# Computed Effects of Substitutions in a Two-Helix Minibinder to a DinB Family Protein

The target is a DinB family protein from Chloroflexota bacterium, possibly one domain of a longer chain.

Target sequence: MTPEIETYSKYIRKQIADVHAALKGLSEEQLNQRPDVPGANSGYVIATHVLGNARAWVLGIVCGQPLRRDRPGEFAAAGTYEELGKAACALSGEIDAALAVLDRSTLNDRFMPPQELWGEGEAQEITRREGLAHVLEHASMHLWQIQLTLDLISQG

Starting binder sequence: SRKPTKEEIDEAYALTLRKRAEIIAILADAHLEEGMPVETFVNSLNRGNSALQEIQVRFLKGEITSEEMARLQQEVVDEVKAAV

Structure prediction before any mutation:
Amino acid sequence: MTPEIETYSKYIRKQIADVHAALKGLSEEQLNQRPDVPGANSGYVIATHVLGNARAWVLGIVCGQPLRRDRPGEFAAAGTYEELGKAACALSGEIDAALAVLDRSTLNDRFMPPQELWGEGEAQEITRREGLAHVLEHASMHLWQIQLTLDLISQG
Amino acid sequence: SRKPTKEEIDEAYALTLRKRAEIIAILADAHLEEGMPVETFVNSLNRGNSALQEIQVRFLKGEITSEEMARLQQEVVDEVKAAV
């Protein structure tokens, strides 16, 4: 694993752990509570979506593993803090293993990702480096969306 | 009143999401096009997002108005842009 790829792996895995840790101490009811704001999701949904995105983009899009993604199911999810922890730990190991064998010479190759793994809208031609950066931005965006969610729930 | 209305809370949530997207776009360009190292990219994302959230919390507490929140969050975006 090159220094650049190793750094992507380190921070993606850290963000996955941080998303889970941010939900520590919530009751199960709070964990699965949607704030009363249009479009807001529960902490459980947000964390599930972060894991789903990271799995689809790192393993599927960047590393080329055959995957299916149930993105709508991510937004309907509910469960426990411990279930999220188990899923996060398993995914972190899969990401580390997949990136350990990623060929650095392919990082700037352009390709069209599978539409089924892409988030919203039409899939666009990207490089693998752009795919790894997307995971970092996505997880960062949702980590503090969790914090906003906790603040909104504590309002009322 | 000092406490925000339901409509103001909804609008503030949407605004914060938009300003977050602006910060992400600025930093993604800096990382991908200008060579910002990965660690700097992640740390800058976290700082910008944290600053936006701190401003939202002040609004939720009634310490600032929706208009003041919008101005302060735009200043965060501008500072991120200036720093890259």

The structures and binding outcomes described here all come from computational prediction; none was measured in an experiment.

## Trial 1: V42S

The substitution V42S is predicted to bind much worse than the parent sequence, which here is the starting design. V42 lies on the binder's second helix, where its side chain packs against target residues Y11 and L136. With S42, the model no longer settles on a dependable binding pose, so no replacement contacts can be read. A likely reason is that serine is smaller and more polar than valine, and so offers less to the nonpolar L136. The parent keeps V42.

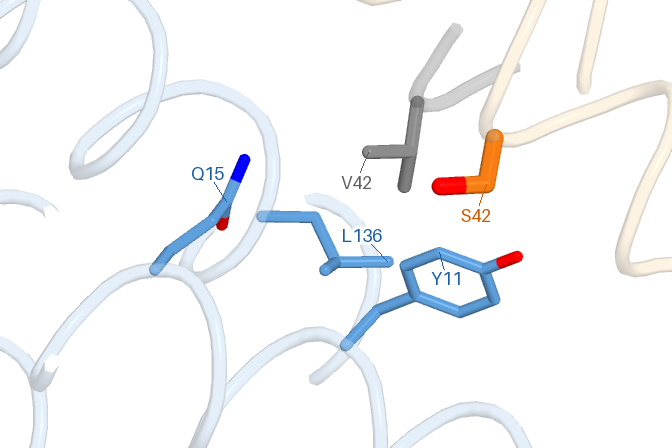
Close-up of V42S, with the old side chain in gray, the new one in orange and target residues Y11, Q15 and L136 in blue. Throughout, dashed lines are the polar contacts of just the one model drawn; only those that persist from model to model count as bonds in the text.

## Trial 2: V42P

At the same position, V42P is strongly disfavored by the calculation. The valine's packing against target Y11 and L136 is again the contact at stake, and again the variant has no reliable predicted pose. Proline is nonpolar, so polarity cannot be the problem this time. It does, however, lack the backbone N–H that helices normally use, which may disturb the second helix here. V42 stays.

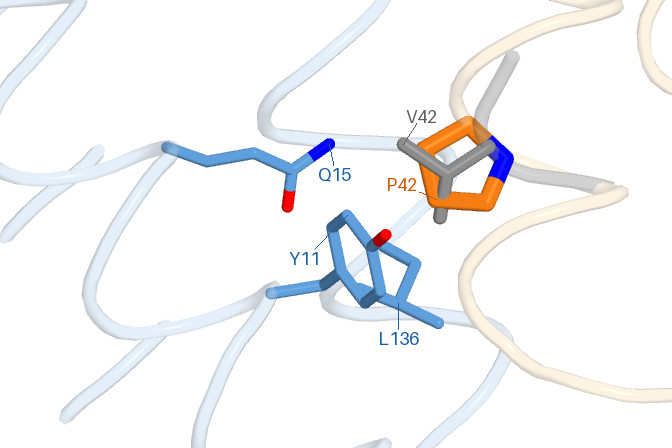
Close-up of V42P, laid onto the earlier design's pose, with target residues Y11, Q15 and L136.

## Trial 3: L32A/L60I

Together, L32A and L60I are predicted to weaken binding greatly. L32, on the first helix, packs on target residues R129, E130 and A133; L60, on the second, packs on L152. Neither new side chain can be placed with confidence. Alanine is much smaller than leucine and probably fills less of the space beside R129, E130 and A133, whereas isoleucine differs from leucine only in shape. The trial cannot say how the loss divides between the two. Both leucines remain in the parent.

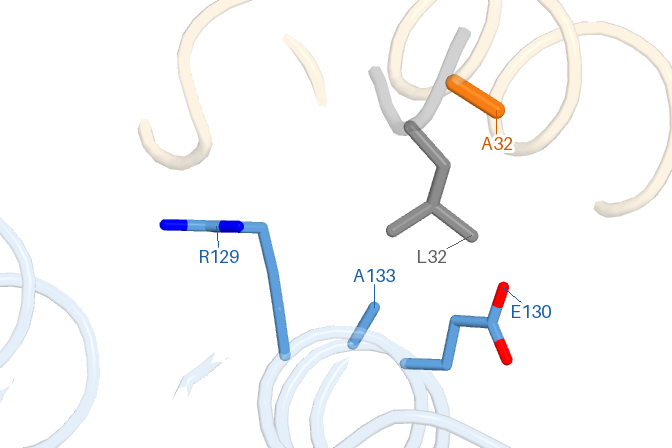
Close-up of L32A, laid onto the earlier design's pose, with target residues R129, E130 and A133.

## Trial 4: D10G

D10G is predicted to be harmless, with binding about level with the parent sequence. D10 sits on the first helix and packs against P38 in a target loop. Glycine has no side chain to do this and makes only slight contact with neighboring V37. The small effect suggests that the aspartate's contact contributes little to the predicted binding. With no gain to carry forward, the parent keeps D10.

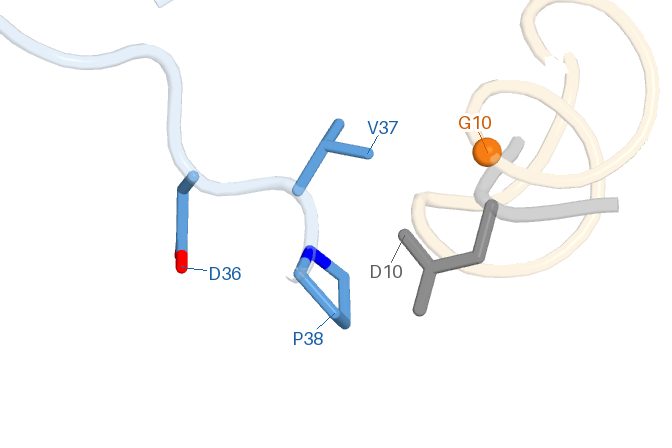
Close-up of D10G, with target residues D36, V37 and P38.

## Trial 5: L32W/Q53N

The pair L32W and Q53N is predicted to bind much worse. On the first helix, W32 still packs on target R129 and E130 but loses A133, which F41 of the binder also stops touching. On the second helix, Q53 packs on Q147 and L148 and hydrogen-bonds to D151. N53 instead packs on W144 and L148 and hydrogen-bonds to the backbone of W144, while N46 gains a hydrogen bond to W144. Tryptophan's bulk may fit poorly near A133, but the shorter N53 also gives up the D151 contact, and the two effects are not separated. Neither substitution is kept.

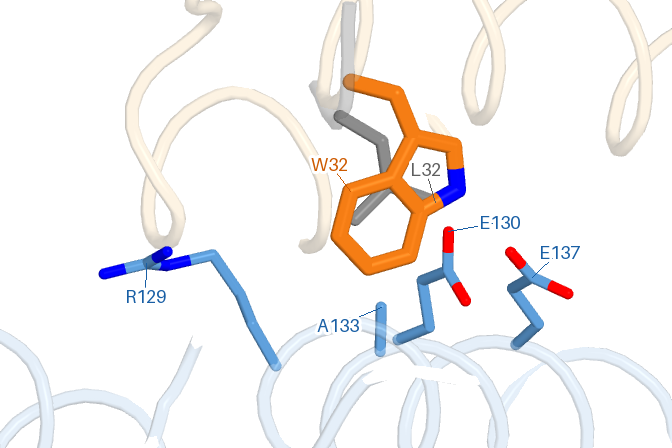
Close-up of L32W, with target residues R129, E130, A133 and E137.

## Trial 6: E39M/L60Y

For E39M with L60Y, the calculation again gives a much worse result. E39, on the second helix, hydrogen-bonds to target Y11 and packs on it; L60 packs on L152 farther along the same helix. The variant yields no trustworthy pose. Methionine cannot replace the charged glutamate's hydrogen bond, and tyrosine is larger and more polar than leucine, so either change could plausibly contribute. The parent retains E39 and L60.

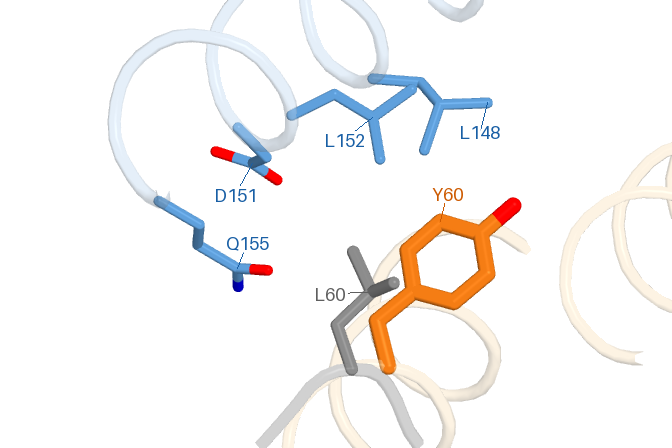
Close-up of L60Y, with target residues L148, D151, L152 and Q155.

## Trial 7: A28R

A28R is predicted to strengthen binding, and it enters the parent sequence. A28 is on the first helix, close to target E137 but hardly in contact with it. R28 packs on E137 and forms a salt bridge with it, while R20 of the binder loses its hydrogen bond to the backbone of M141. The likely benefit is the pairing of a positive side chain with a negative one where alanine offers no charge. As a single substitution, this result belongs to position 28 alone.

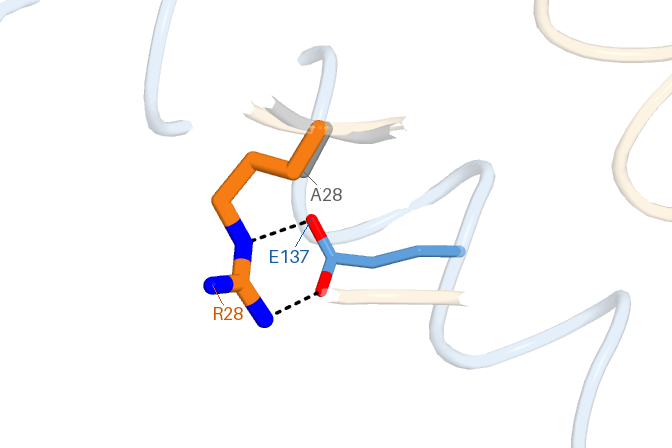
Close-up of A28R, with target residue E137.

## Trial 8: T40S/N49F

The combination of T40S and N49F is favored by the calculation over the parent with R28, and both substitutions are carried forward. Position 40, on the second helix, has no steady target contact before or after. On the same helix, N49 hydrogen-bonds to target S140 and packs on W144; F49 gives up that hydrogen bond and packs on S140, M141 and W144. Elsewhere, Y13 packs on Q145, R20 hydrogen-bonds to Q145, and N46 hydrogen-bonds to W144. The larger aromatic surface of phenylalanine beside M141 and W144 is a plausible source of the gain, although T40S was not tested separately.

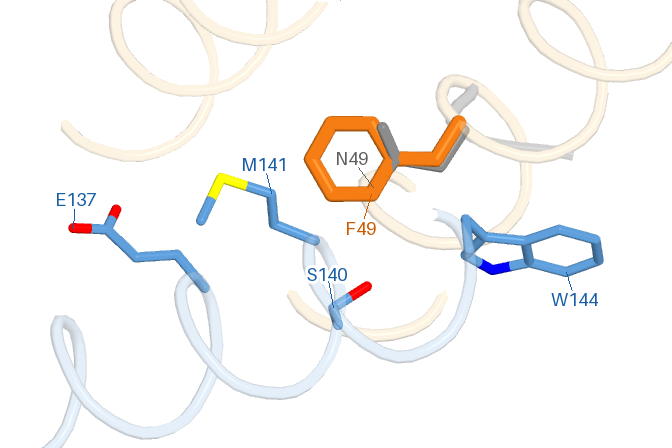
Close-up of N49F, with target residues E137, S140, M141 and W144.

## Trial 9: I24H/S50G

I24H and S50G together are predicted to be very harmful. On the first helix, I24 packs on target E137 and M141; H24 keeps both contacts and adds a hydrogen bond to E137. On the second, S50 packs on W144, whereas G50 scarcely reaches it. Several contacts shift nearby: Y13 loses Q145, L32 loses R129 and Q53 loses W144, while R20, R28 and L60 gain some. The contacts do not clearly account for so large a drop, nor do they show which substitution matters more. I24 and S50 stay.

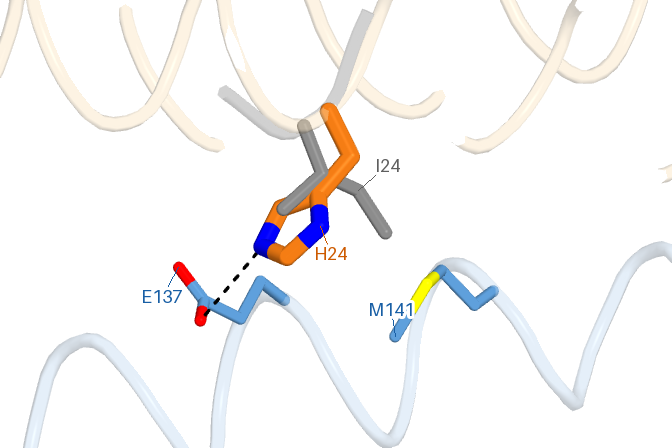
Close-up of I24H, with target residues E137 and M141.

## Trial 10: N43Q

N43Q makes almost no difference to predicted binding. Position 43 is on the second helix, and neither asparagine nor the slightly longer glutamine holds a steady contact with the target. That fits the flat outcome: both side chains are polar and uncharged, and neither takes a clear part in the interface. N43 remains in the parent.

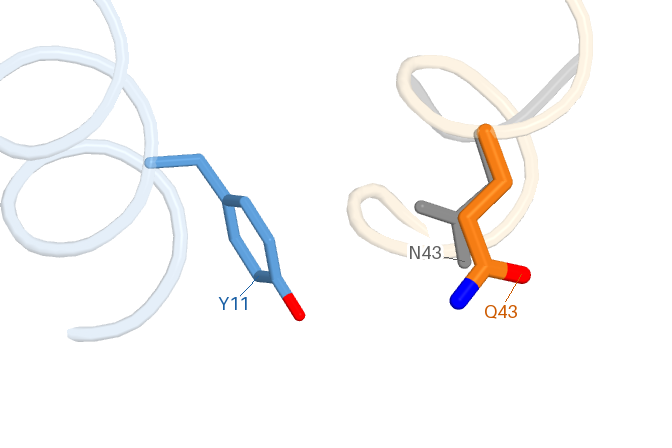
Close-up of N43Q, with target residue Y11.

## Trial 11: R28N/L32Q

With R28N and L32Q, the design is predicted to bind worse than the parent sequence. Both positions are on the first helix. N28 still packs on target E137 but loses the salt bridge made by R28, while Q32 packs only on E130, where L32 also reaches R129 and A133. N46 loses its hydrogen bond to W144 as well. Loss of a positive charge and loss of a nonpolar side chain could each contribute, and the trial does not divide the blame. R28 and L32 are retained.

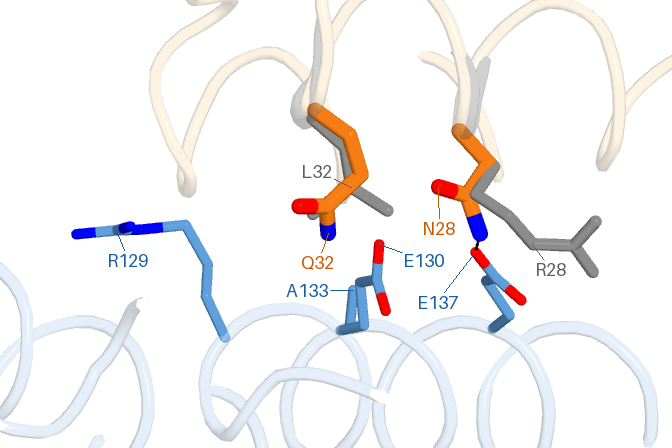
Close-up of R28N and L32Q, with target residues R129, E130, A133 and E137.

## Trial 12: I24L/L45S

I24L and L45S, taken together, are heavily disfavored by the calculation. L24 packs on the same target residues as I24, namely E137 and M141. On the second helix, L45 packs on E137 and S140, but S45 only grazes S140. R20 exchanges its hydrogen bond to Q145 for one to the backbone of M141, and Y13 no longer packs on Q145. The lost bulk at position 45 is the clearer suspect, though I24L is not cleared by a paired test. The parent is unchanged.

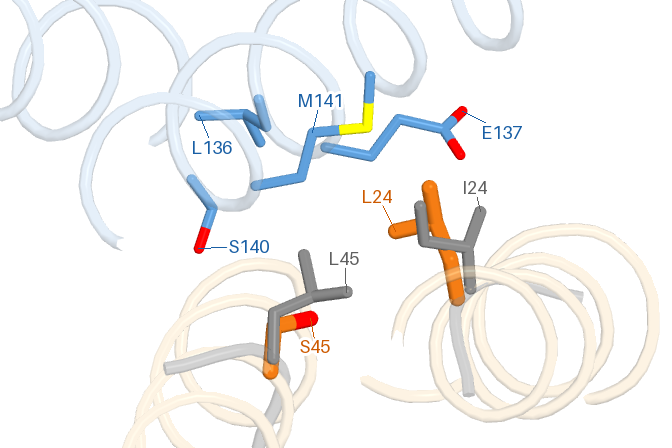
Close-up of I24L and L45S, with target residues L136, E137, S140 and M141.

## Trial 13: L32I/F49M

L32I plus F49M leaves predicted binding about where it was. I32 continues to pack on target R129 and E130, though not A133; M49 keeps M141 and W144 but not S140. R28 and F41 now pack on E137, while N46 loses its hydrogen bond to W144. Both new side chains are sizeable and nonpolar like those they replace, which may be why the pair is tolerated. Without a gain, L32 and F49 stay.

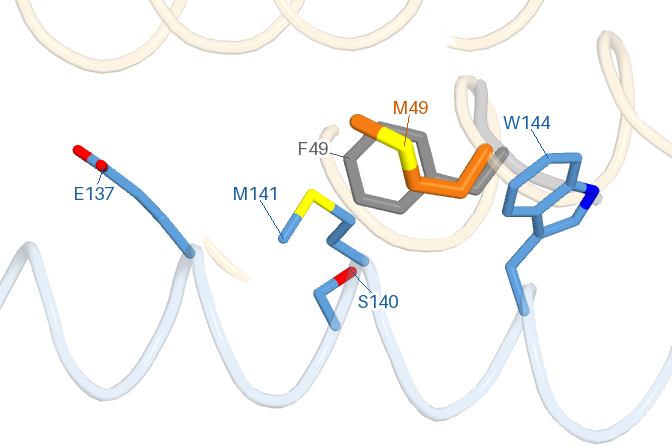
Close-up of F49M, with target residues E137, S140, M141 and W144.

## Trial 14: R20M/V38T

R20M with V38T is predicted to bind better, and both substitutions join the parent sequence. On the first helix, R20 packs on target M141 and hydrogen-bonds to Q145; M20 drops the hydrogen bond and packs on both M141 and W144. At the start of the second helix, T38 retains V38's packing on T7 and Y8. T16 gains packing on L148, while Y13 loses Q145 and Q56 loses L148. Methionine's nonpolar side chain probably suits M141 and W144, but the share owed to V38T is unknown.

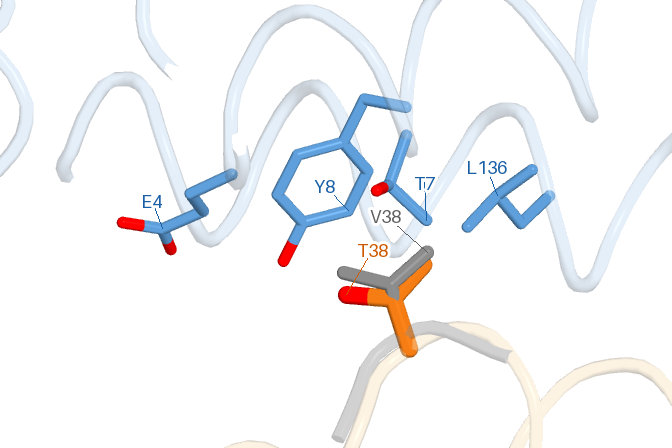
Close-up of V38T, with target residues E4, T7, Y8 and L136.

## Trial 15: I24R/V57D

The pair I24R and V57D is predicted to be harmless, with no real gain or loss. R24 keeps the packing of I24 on target E137 and M141 and adds a salt bridge to E137. On the second helix, D57 still packs on D151, as V57 does, but now places a negative charge near another. R28 also packs on E137, and Q56 packs on L148. A favorable charge pairing at 24 may offset an unfavorable one at 57, though the paired result cannot confirm it. I24 and V57 are kept.

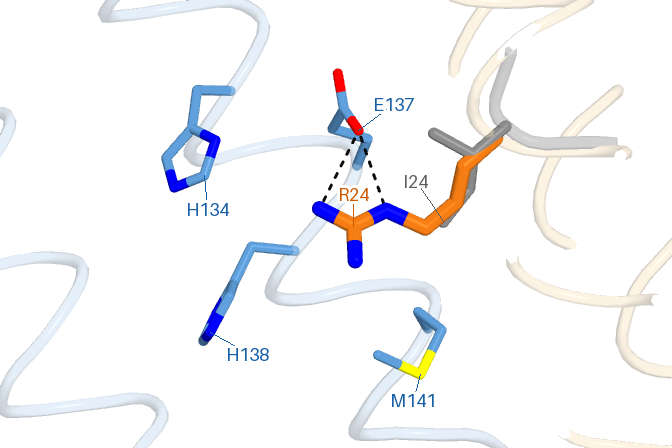
Close-up of I24R, with target residues H134, E137, H138 and M141.

## Trial 16: F49D/S50T

F49D and S50T together are predicted to weaken binding severely. In the parent, F49 packs on target S140, M141 and W144, and its neighbor S50 packs on W144. The variant has no dependable pose. A charged aspartate is a poor match for the nonpolar M141 and the largely nonpolar W144, which probably explains part of the loss; the effect of S50T alone is untested. F49 and S50 remain.

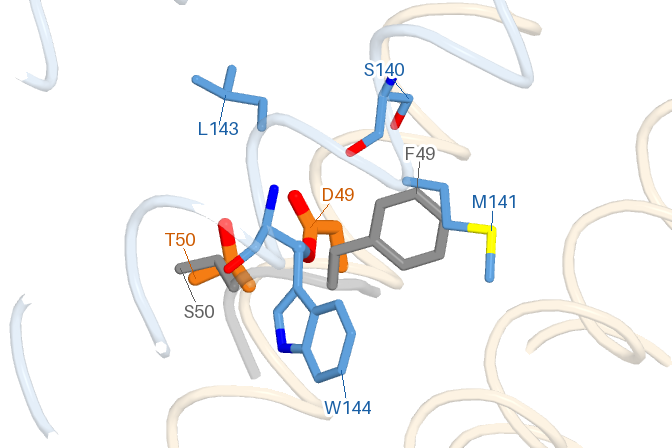
Close-up of F49D and S50T, with target residues S140, M141, L143 and W144.

## Trial 17: L45Y/L60M

L45Y and L60M are jointly predicted to bind much worse. Y45 retains the packing of L45 on target E137 and S140 and adds hydrogen bonds to Q15 and to the backbone of L136. M60, by contrast, packs only on Q155, where L60 also reaches D151 and L152. Q53 loses its packing on Q147. The new hydrogen bonds evidently do not rescue the design, and the reduced contact at position 60 may be part of the reason. Both leucines stay.

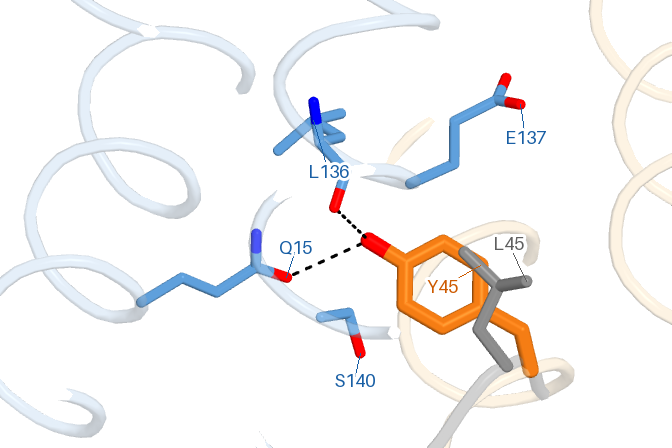
Close-up of L45Y, with target residues Q15, L136, E137 and S140.

## Trial 18: F49P

F49P is predicted to bind about as well as the parent sequence. P49 packs on target W144 alone, without the S140 and M141 contacts of F49. Meanwhile L45 loses E137, and N46 loses its hydrogen bond to W144. In partial exchange, L17 packs on M141 and L148, and A21 packs on M141. These first-helix contacts may compensate, but they do not fully explain why a proline is tolerated here. F49 is kept.

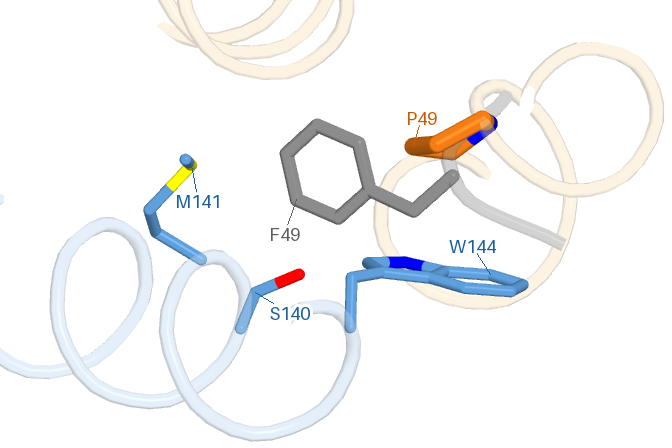
Close-up of F49P, with target residues S140, M141 and W144.

## Trial 19: F49L

F49L is likewise predicted to be neutral. L49 packs on target S140 and W144 but not M141, and M20 also stops packing on M141, while Q56 gains packing on L148. Leucine is nonpolar like phenylalanine though not aromatic, so an aromatic ring seems unnecessary at this position. The parent sequence stands.

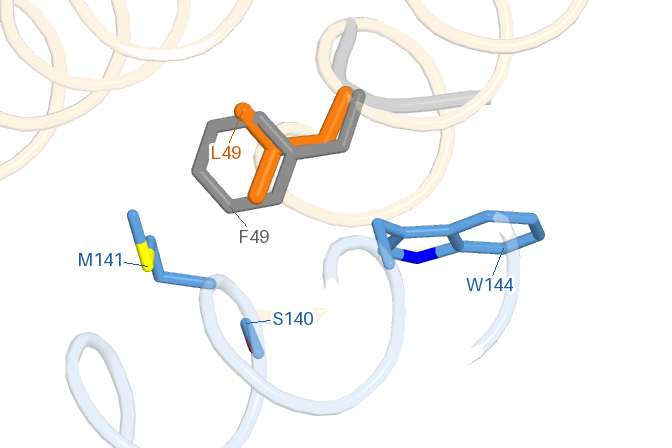
Close-up of F49L, with target residues S140, M141 and W144.

## Final design

The best design carries R20M, A28R, V38T, T40S and N49F, and is predicted to bind much better than the starting design.

Final binder sequence: SRKPTKEEIDEAYALTLRKMAEIIAILRDAHLEEGMPTESFVNSLNRGFSALQEIQVRFLKGEITSEEMARLQQEVVDEVKAAV

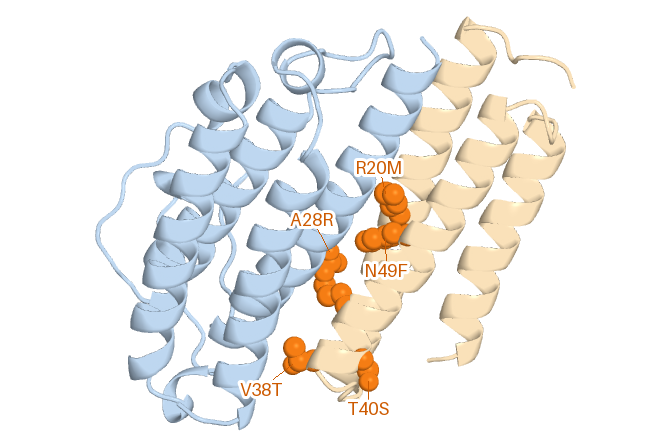
The whole final complex, with the target in pale blue, the binder in pale orange and the side chains that differ from the start shown as orange spheres.

## What this target wants from a binder

The predictions favor two binder helices that set nonpolar side chains against the target's helices, with a few well-placed polar contacts. The clearest single-substitution lessons are at positions 42 and 28. Position 42 needs its valine against Y11 and L136, since both serine and proline are predicted to be very harmful. Position 28 favors arginine, which can pair with the negative charge of E137.

Position 49 faces S140, M141 and W144. Phenylalanine arrived there in a favorable pair, yet leucine and proline do about as well, as does methionine in a pair. Aspartate, tested alongside S50T, is the one to avoid. Position 20 appears to suit methionine beside M141 and W144, with the caveat that V38T came with it.

Leucine is the safest choice at 32, 45 and 60. At 32, isoleucine is tolerated in a pair, while pairs containing alanine, tryptophan or glutamine are disfavored. Every tested pair that changes 45 or 60 is predicted to bind much worse, although none isolates either position. Position 24 is less clear: the pair with arginine is neutral, while those with histidine or leucine fare badly beside other changes. E39 is also best left to its hydrogen bond with Y11, on the evidence of one paired trial.

Positions 10 and 43 tolerate the single changes tried, so they offer freedom but little expected gain. Overall, the predictions advise keeping nonpolar bulk where the helices meet, placing positive charge near E137, and not counting on an added hydrogen bond to make up for a disturbed interface.